Antibody mutations against a DUF1476 domain-containing protein

The target is a DUF1476 domain-containing protein from Hyphomicrobiales, whose residues carry no prefix: MASVDDGARTILRNKLLGRWAAEKLGMTGRDAEAYADSLARKALDPAHSDVFSKIRKDFDAAGIQESDAWILHVMTELTLKAGNLMPTATGGSTDAAAVTLARNLMSR

The starting binder is an antibody Fv, numbered sequentially along its heavy (H:) and light (L:) chains: VH: QVQLVQSGAEVKKPGASVKVSCKASGYTSTRYGIHWVRQAPGQGLEWMGRIGASDRDAKYAPRLQDRVTMTRDTSTSTVYMELSSLRSEDTAVYYCARLKAFSFAYWGQGTTVTVSS VL: DVVMTQSPLSLPVTLGQPASISCKSSQSLDPGDPITYLNWFQQRPGQSPRRLIYWASNRDSGVPDRFSGSGSGTDFTLKISRVEAEDVGVYYCMQSPDALKTFGQGTRLEIK

Predicted starting complex, target first:
Amino acid sequence: MASVDDGARTILRNKLLGRWAAEKLGMTGRDAEAYADSLARKALDPAHSDVFSKIRKDFDAAGIQESDAWILHVMTELTLKAGNLMPTATGGSTDAAAVTLARNLMSR
Amino acid sequence: QVQLVQSGAEVKKPGASVKVSCKASGYTSTRYGIHWVRQAPGQGLEWMGRIGASDRDAKYAPRLQDRVTMTRDTSTSTVYMELSSLRSEDTAVYYCARLKAFSFAYWGQGTTVTVSS
Amino acid sequence: DVVMTQSPLSLPVTLGQPASISCKSSQSLDPGDPITYLNWFQQRPGQSPRRLIYWASNRDSGVPDRFSGSGSGTDFTLKISRVEAEDVGVYYCMQSPDALKTFGQGTRLEIK
């Protein structure tokens, strides 16, 4: 229980990162959210928790050129954003929905 | 509306090279990769390679990597595929295609390349 | 390389009857990923390929609902619930998780 918010923060960061990567991969709407959810869930799977490698592989497979340094920079920024959103998010926004998902997944 | 428009048919002799163009129009980002797929008469689809946002971001099928080069002109939103040392078995329709959501959502009209002596 | 194997390669079907096409991959297409990047394309005579199904089961825009895709892991199926004359052509599956895209051999659907 002491790490529930830490785990939820990681799920949230991965969801936000997934939305960013989905946009680069040309996904919109439901497809973009499904991709983002798939990255969010990687925080729950220790065997497949490396989201940088997942994004690197997906970008290479799709022919999207983003540098490793830029991907890592975006991950750092979204880690900070996830930390800021966890205490203040309210229902009704896409960020609030992502925080709710992250908390729900961790409390199982 | 995204369109991929390819250059016209080519007839070549064995040993020559061919360069096929693919111009993207509509609201297409230059960040999307353009892939090339060919189809010999009566046969299936063969992926040849792709080029990403820059010329340095190309990946080719191992069977073709010695003979294929893909380049990009961002000022005209045009990608080129060049196949050298042509053989009769390179006779095919050559398609450009663009991935969206990991699937080829957009295809060019195809360019027939005929290699005959 | 990921090898994609389709069956049957030739599929004569009576108008109005269902059709089913199998596609098998040499490797799982979704290890550790809830999304399965398996694609189906239709190529009518004399035309470019057209996307039918992406992510194993999502119909592309403008694709009639008589087309459906299913499957996961290594085994995938394309179904046409009631074959129409315009469905004549060759159907291809393709895997896209690998950087080297590979297609099945194609299934030729014909009206008998």
């Amino acid at each position: 229980m002491a790490s529930v918010d830490d785990g939820a923060r990681t799920i949230l960061r991965n969801k936000l990162l997934g939305r960013w990567a989905a946009e680069k991969l040309g996904m919109t709407g439901r497809d973009a959210e499904a991709y983002a959810d798939s990255l969010a869930r990687k925080a729950l799977d220790p065997a497949h928790s490396d989201v940088f490698s997942k994004i690197r592989k997906d970008f290479d497979a799709a022919g999207i050129q983003e540098s490793d340094a830029w991907i890592l920079h975006v991950m750092t920024e979204l880690t900070l954003k996830a930390g800021n959103l966890m205490p203040t998010a309210t229902g009704g926004s896409t960020d609030a929905a992502a925080v709710t998902l992250a908390r729900n997944l961790m409390s199982r | 509306q995204v369109q991929l428009v390819q250059s016209g048919a080519e007839v070549k002799k064995p040993g020559a090279s061919v360069k096929v163009s693919c111009k993207a129009s509509g609201y297409t980002s230059t960040r999307y990769g353009i892939h090339w797929v060919r189809q010999a008469p009566g046969q299936g689809l063969e992926w040849m390679g792709r080029i990403g946002a820059s010329d340095r971001d190309a990946k080719y099928a191992p069977r073709l990597q010695d003979r294929v080069t893909m380049t990009r002109d961002t000022s005209t939103s045009t990608v080129y595929m060049e196949l050298s040392s042509l053989r009769s078995e390179d006779t095919a329709v050559y398609y450009c295609a663009r991935l969206k959501a990991f699937s080829f959502a957009y295809w060019g009209q195809g360019t027939t390349v005929t290699v005959s002596s | 390389d990921v090898v994609m194997t389709q069956s049957p390669l030739s599929l004569p079907v009576t108008l109005g009857q269902p059709a089913s096409i199998s596609c098998k991959s040499s490797q799982s297409l979704d290890p550790g990923d809830p999304i399965t990047y398996l694609n189906w394309f239709q190529q009518r005579p004399g035309q470019s390929p057209r996307r039918l199904i992406y992510w194993a089961s999502n119909r592309d825009s403008g694709v009639p609902d008589r087309f459906s895709g299913s499957g996961s892991g290594t085994d995938f199926t394309l179904k046409i619930s009631r074959v129409e004359a315009e469905d004549v052509g060759v159907y291809y599956c393709m895997q896209s998780p690998d950087a080297l895209k590979t297609f099945g051999q194609g299934t030729r659907l014909e009206i008998k």

All structures and binding outcomes here are computed predictions rather than measurements.

Trial 1. Suppose H:A101S is introduced into CDR-H3 of the starting binder. What happens to binding?

Result: It is predicted to improve. The alanine rests against M27, whereas the serine hydrogen-bonds to D31. Giving this carboxylate a small polar partner seems to outweigh the loss of a hydrogen bond between H:S54 and Q65. The variant becomes the current lead.

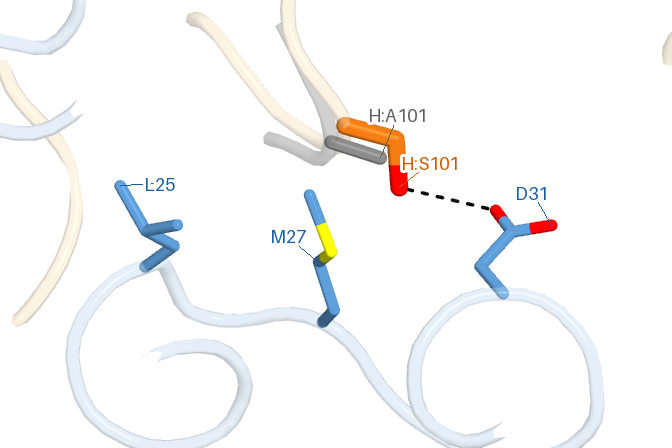
H:A101S with target L25, M27 and D31, showing the old side chain in gray, the new one in orange and target residues in blue. Each close-up shows one of several predicted models, with close polar atoms joined by dashes; the description keeps to bonds found in a majority of the models.

Trial 2. Does H:S101R weaken or strengthen the current lead's binding?

Result: It greatly weakens predicted binding. The serine hydrogen-bonds to D31, and although arginine could in principle pair with that acid, the variant cannot be placed reliably on the target. The site may be too tight for so long a side chain. Serine stays.

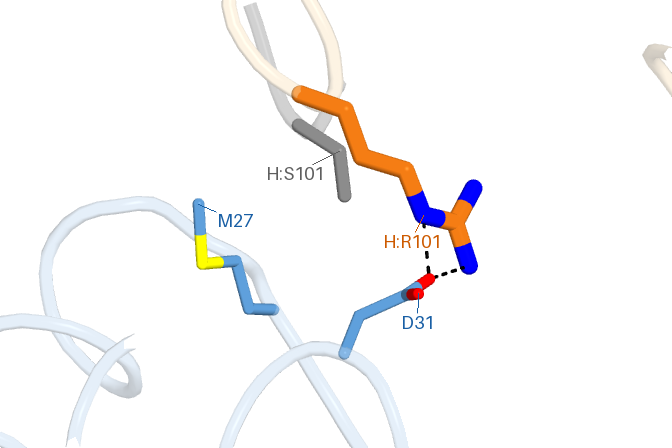
H:S101R with target M27 and D31.

Trial 3. Is L:W55Y, in CDR-L2, deleterious to binding?

Result: Yes, it is predicted to be severely deleterious. The tryptophan lies against M27, D31 and A34, while the tyrosine variant has no dependable binding position. A smaller ring probably cannot cover the same surface, and tryptophan is kept.

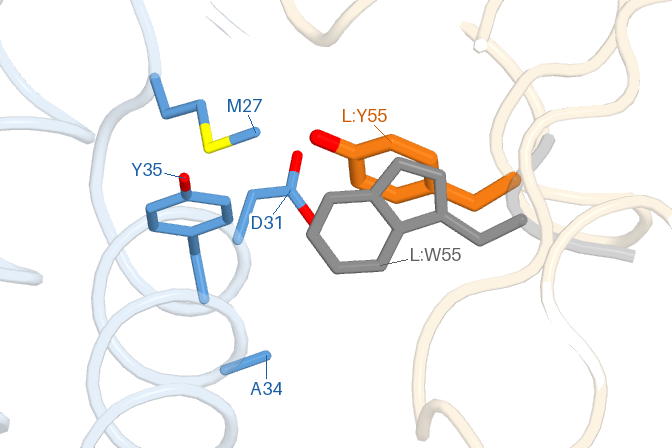
L:W55Y with target M27, D31, A34 and Y35.

Trial 4. What happens to binding with the framework mutation L:Y54F?

Result: It is expected to fall sharply. The tyrosine both touches D31 and hydrogen-bonds to it, and with phenylalanine the arrangement of the complex becomes uncertain. Only the hydroxyl is removed, which suggests that its bond to D31 matters. Tyrosine stays.

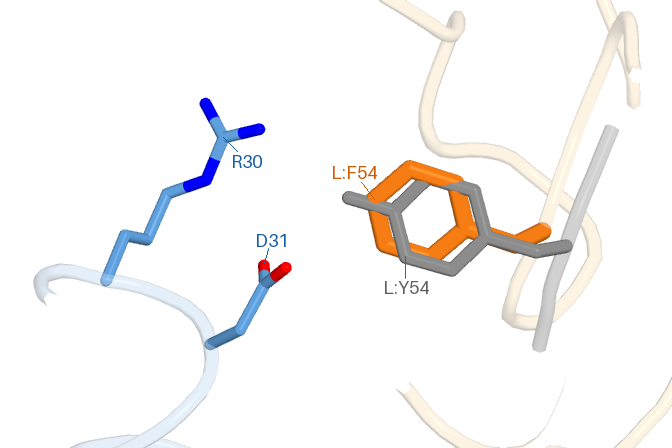
L:Y54F with target R30 and D31.

Trial 5. How should a variant with H:G52V in CDR-H2, L:Y54F in the framework and L:P97L in CDR-L3 rank against the current lead?

Result: Far below it in predicted binding. In the current lead, H:G52 grazes G63, L:P97 lightly touches K57 and A61, and L:Y54 bonds to D31. The variant yields no trustworthy complex and is dropped. L:Y54F is damaging enough alone to account for this, so the other mutations cannot be judged.

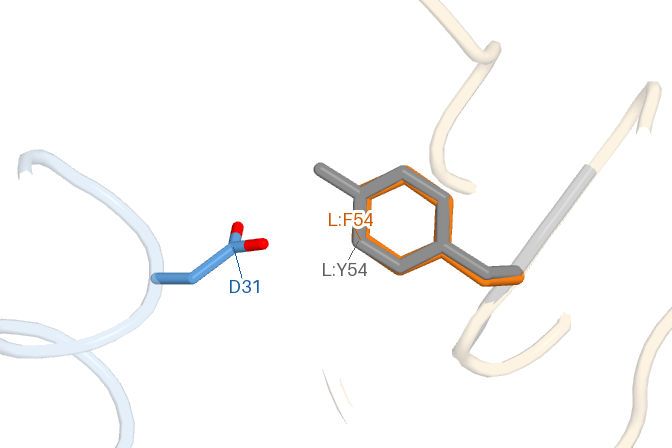
L:Y54F with target D31, the variant overlaid on the earlier design's pose.

Trial 6. Relative to the current lead, would L:P31A and L:Y37F in CDR-L1, together with L:W55Y, raise or lower binding?

Result: They lower predicted binding steeply. Beforehand, L:P31 just reaches H48, and L:Y37 skims Y35, K54 and D58. Afterward the binder's placement is too doubtful for contacts to be read. Losing the tryptophan could explain the drop, as in trial 3. None is kept.

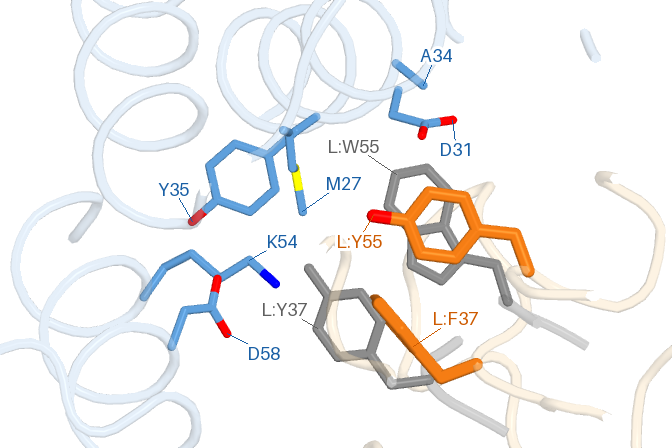
L:W55Y and L:Y37F with target M27, D31, A34, Y35, K54 and D58.

Trial 7. Suppose H:G33A is introduced into CDR-H1. What happens to binding?

Result: It is expected to improve. Glycine makes no consistent contact, while alanine brushes A62. So light a touch hardly explains the gain, though the methyl group may fill a small gap or steady the loop. This variant is now the current lead.

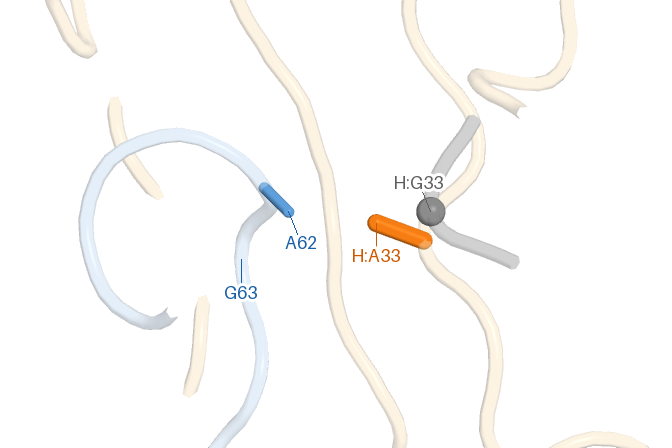
H:G33A with target A62 and G63.

Trial 8. Do H:R50N and H:D57S in CDR-H2, with L:Y37H, weaken or strengthen binding?

Result: They weaken predicted binding. In the current lead, L:Y37 now hydrogen-bonds to K54 and D58, but the shorter histidine only grazes K54. H:N50 retains little of arginine's contact with G63, while H:S57 still rests on Q65. These losses apparently outweigh gains elsewhere, including a salt bridge from H:K59 to D60. The set is dropped.

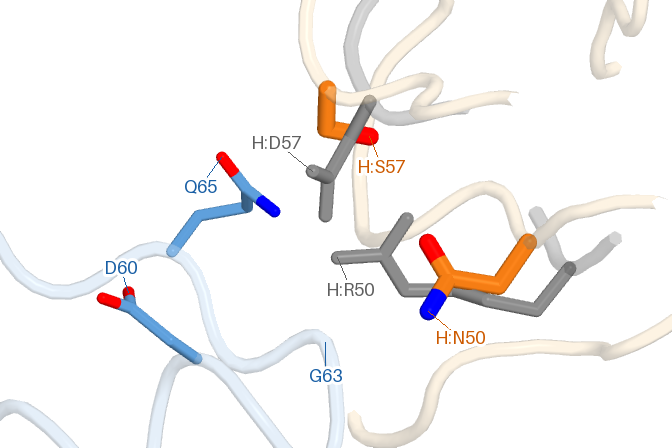
H:R50N and H:D57S with target D60, G63 and Q65.

Trial 9. Is the combination of H:Y32Q and H:A33V in CDR-H1 with L:W55K deleterious?

Result: Yes, strongly so in the prediction. H:Q32 loses the ring's contact with G26, and H:V33 only skims A62 and G63. L:K55 forms a salt bridge with D31 but gives up the tryptophan's broad packing, and the bonds from H:S101 and L:Y54 to D31 disappear. A charge pair seems a poor substitute for that arrangement, although the blame cannot be isolated. The current lead stands.

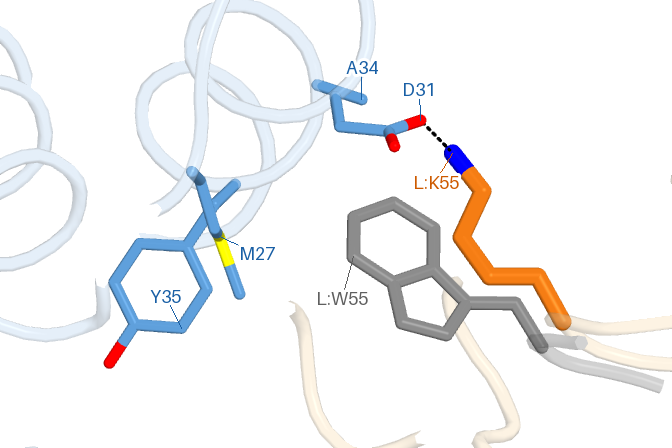
L:W55K with target M27, D31, A34 and Y35.

Trial 10. What happens to binding when H:Y32F and H:G52S are combined with L:D33E in CDR-L1?

Result: It is predicted to go up. H:F32 lies on G26 as the tyrosine does, and H:S52 turns a faint contact with G63 into a hydrogen bond to its backbone. The longer L:E33 keeps the salt bridge to K54 and also reaches K42, while the backbone of L:G32 loses its bond to K42. The new polar contacts plausibly help, but their shares are unknown. All three mutations enter the current lead.

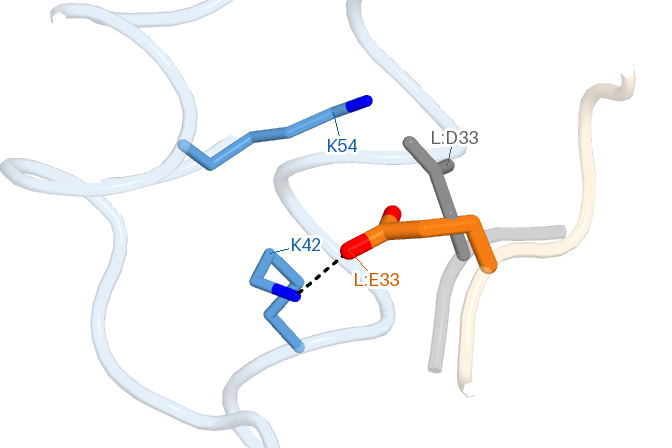
L:D33E with target K42 and K54.

Trial 11. How should a variant with H:F102M in CDR-H3 and L:P97E and L:D98H in CDR-L3 rank against the current lead?

Result: Above it in predicted binding. H:M102 keeps phenylalanine's contacts with L25, D58, A61 and A62, though not M27. L:E97 lies along K57 and forms a salt bridge that proline cannot make, while L:H98, like the aspartate, has only marginal contact. L:E33 loses its bridge to K54. The pairing with K57 may drive the gain, but it is not tested alone. This variant becomes the current lead.

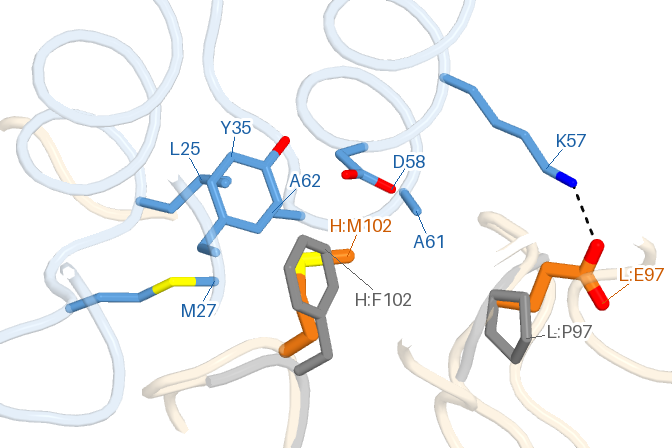
H:F102M and L:P97E with target L25, M27, Y35, K57, D58, A61 and A62.

Trial 12. Relative to the current lead, would H:A33S, H:M102Y and the CDR-L1 mutation L:G32H raise or lower binding?

Result: They are expected to lower it greatly. In the current lead, H:A33 sits against G63, H:M102 nestles among L25, D58, A61 and A62, and L:G32 brushes D45 and H48. No reliable complex emerges for the variant, so contacts cannot identify the cause. Tyrosine's hydroxyl may be unwelcome at a site that accepts phenylalanine and methionine. None is kept.

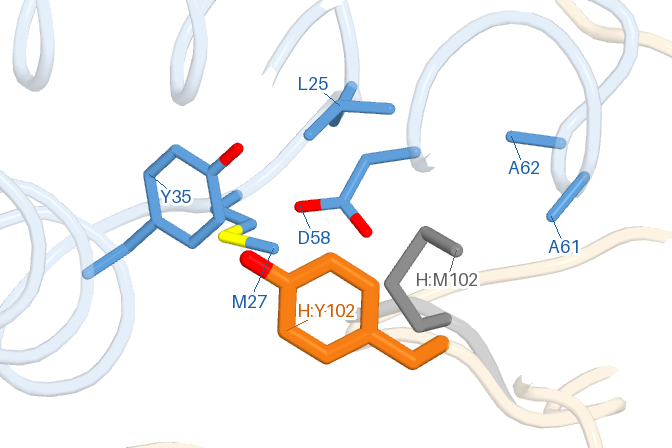
H:M102Y overlaid on the earlier design's pose, with target L25, M27, Y35, D58, A61 and A62.

Trial 13. Suppose H:D57H is introduced into CDR-H2. What happens to binding?

Result: Little change is predicted. Histidine settles against Q65, which aspartate scarcely reaches, and H:R50 and H:S52 gain hydrogen bonds to the backbones of D60 and G63. The contacts do not explain why these additions bring no benefit. Aspartate stays.

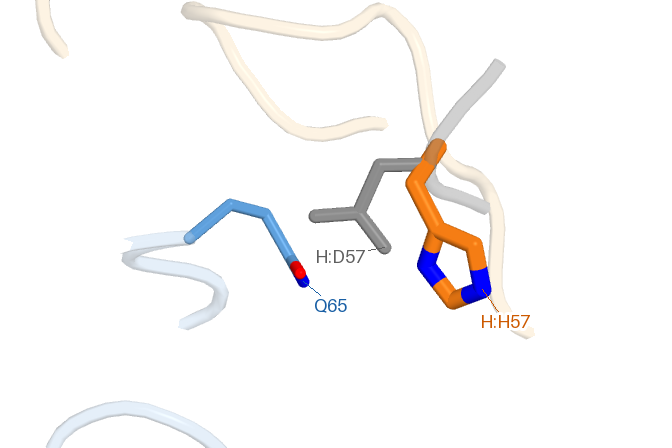
H:D57H with target Q65.

Trial 14. Do H:F32W, L:P31L and L:E33A together weaken or strengthen binding?

Result: They weaken computed binding. H:W32 spreads beyond G26 onto K24, L25 and I64, and L:L31 trades a light touch on H48 for packing against K57. However, L:A33 gives up the K42 salt bridge and the K54 contact, and H:R31 loses the salt bridge and hydrogen bond it makes with E23 in the current lead. Extra packing apparently does not repay the lost charge pairs. The set is dropped.

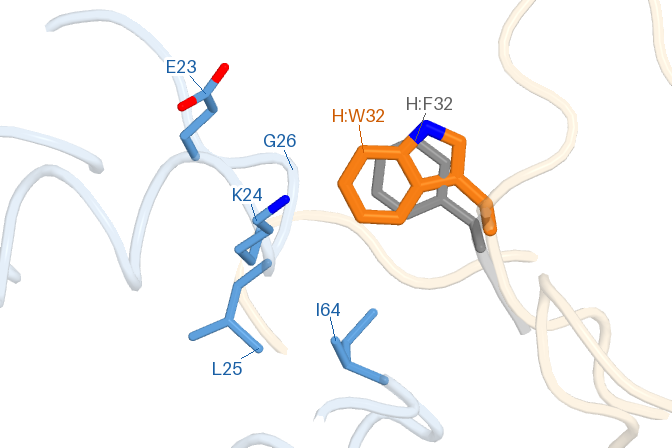
H:F32W with target E23, K24, L25, G26 and I64.

Trial 15. Is it deleterious to combine H:R31Y in CDR-H1, H:K100A in CDR-H3 and L:Y37A?

Result: Yes, predicted binding declines. H:Y31 loses the bonds to E23 and only grazes K24 and I64, while H:A100 is as peripheral as the lysine. L:A37 cannot hydrogen-bond to K54 and D58, and H:M102 shifts from A61 and A62 toward M27. The lost polar contacts are a plausible cause, though no mutation is isolated. The current lead stands.

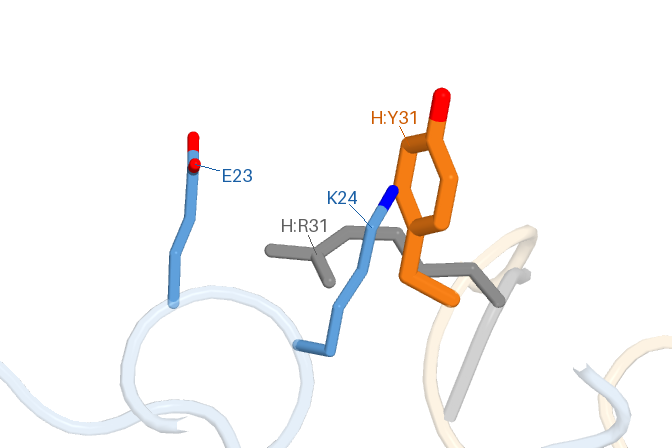
H:R31Y with target E23 and K24.

Trial 16. What happens to binding in a variant with H:A33H, the CDR-H3 mutation H:L99W and L:Y37K?

Result: It is predicted to drop sharply. H:H33 exchanges packing on G63 for glancing contacts with K24, A62 and I64, while H:W99 meets A62 as leucine does. L:K37 replaces tyrosine's hydrogen bonds with a salt bridge to D58, but puts positive charge beside K54. H:R31 also lets go of E23, and H:F32 of G26. Crowding and repulsion may both contribute. None is kept.

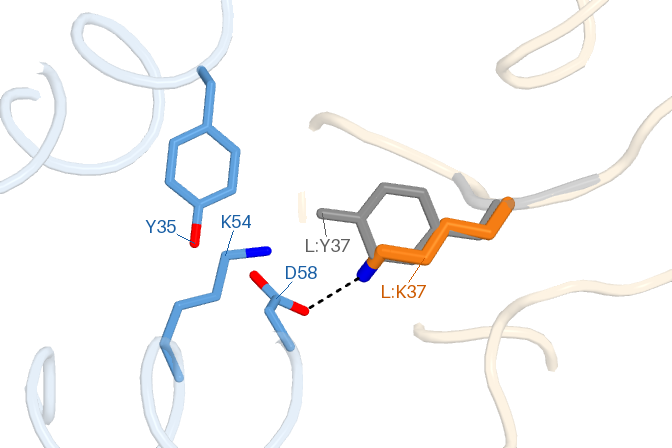
L:Y37K with target Y35, K54 and D58.

Trial 17. How should a variant with H:R31K, H:S54G in CDR-H2 and L:A99T in CDR-L3 rank against the current lead?

Result: About level in predicted binding. H:K31 loses the bonds to E23, and H:G54 the backbone bond to Q65. In return, L:T99 hydrogen-bonds to the backbone of D60, a residue alanine only brushes. H:R50 does likewise, and H:A53 forms a backbone-to-backbone bond with G63. Gains and losses seem to cancel, and the current lead is retained.

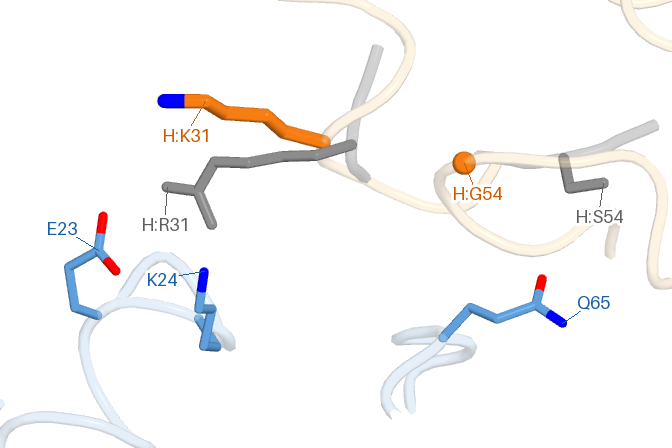
H:R31K and H:S54G with target E23, K24 and Q65.

Trial 18. Relative to the current lead, would H:S54L raise or lower binding?

Result: Neither; binding is expected to stay about the same. The serine's backbone hydrogen bond to Q65 gives way to leucine packing against the same residue, apparently an even trade. Serine stays.

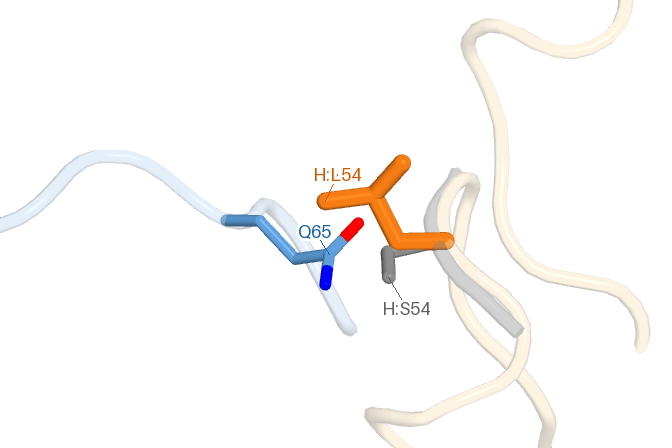
H:S54L with target Q65.

The best design overall comes from trial 11. It carries H:Y32F, H:G33A, H:G52S, H:A101S, H:F102M, L:D33E, L:P97E and L:D98H, and is predicted to bind far better than the starting binder, with a confidently modelled interface.

Its sequence is: VH: QVQLVQSGAEVKKPGASVKVSCKASGYTSTRFAIHWVRQAPGQGLEWMGRISASDRDAKYAPRLQDRVTMTRDTSTSTVYMELSSLRSEDTAVYYCARLKSMSFAYWGQGTTVTVSS VL: DVVMTQSPLSLPVTLGQPASISCKSSQSLDPGEPITYLNWFQQRPGQSPRRLIYWASNRDSGVPDRFSGSGSGTDFTLKISRVEAEDVGVYYCMQSEHALKTFGQGTRLEIK

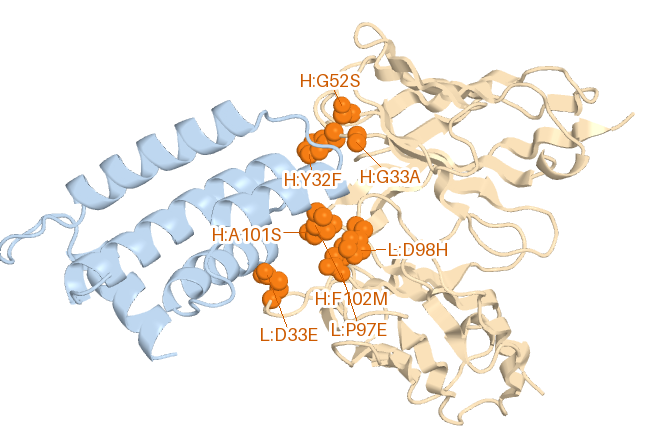
The whole final complex, with the target in pale blue, the binder in pale orange and side chains that differ from the start as orange spheres.

The predictions most clearly favor surrounding the target's D31 with neutral hydroxyl groups, from a small H:S101 and an aromatic L:Y54, while the broad ring of L:W55 covers M27, D31 and A34. They also favor nonpolar side chains around A62 and G63: methionine or phenylalanine at H:102, leucine at H:99 and a small alanine at H:33. On the less direct evidence of combined mutations, they favor glutamates at L:33 and L:97 to meet K42 and K57, tyrosine at L:37 to bond to both K54 and D58, an aromatic ring at H:32 over G26, and serine at H:52 near G63 and Q65. Positions H:54 and H:57 appear tolerant, and the bonds from H:R31 to E23 seem replaceable by contacts elsewhere.

The predictions argue against arginine at H:101, removing the hydroxyl at L:54 and shrinking the ring at L:55. More tentatively, they disfavor bulk at H:33, tyrosine at H:102, and lysine at L:37 or L:55, where a new salt bridge comes at the cost of existing hydrogen bonds and packing.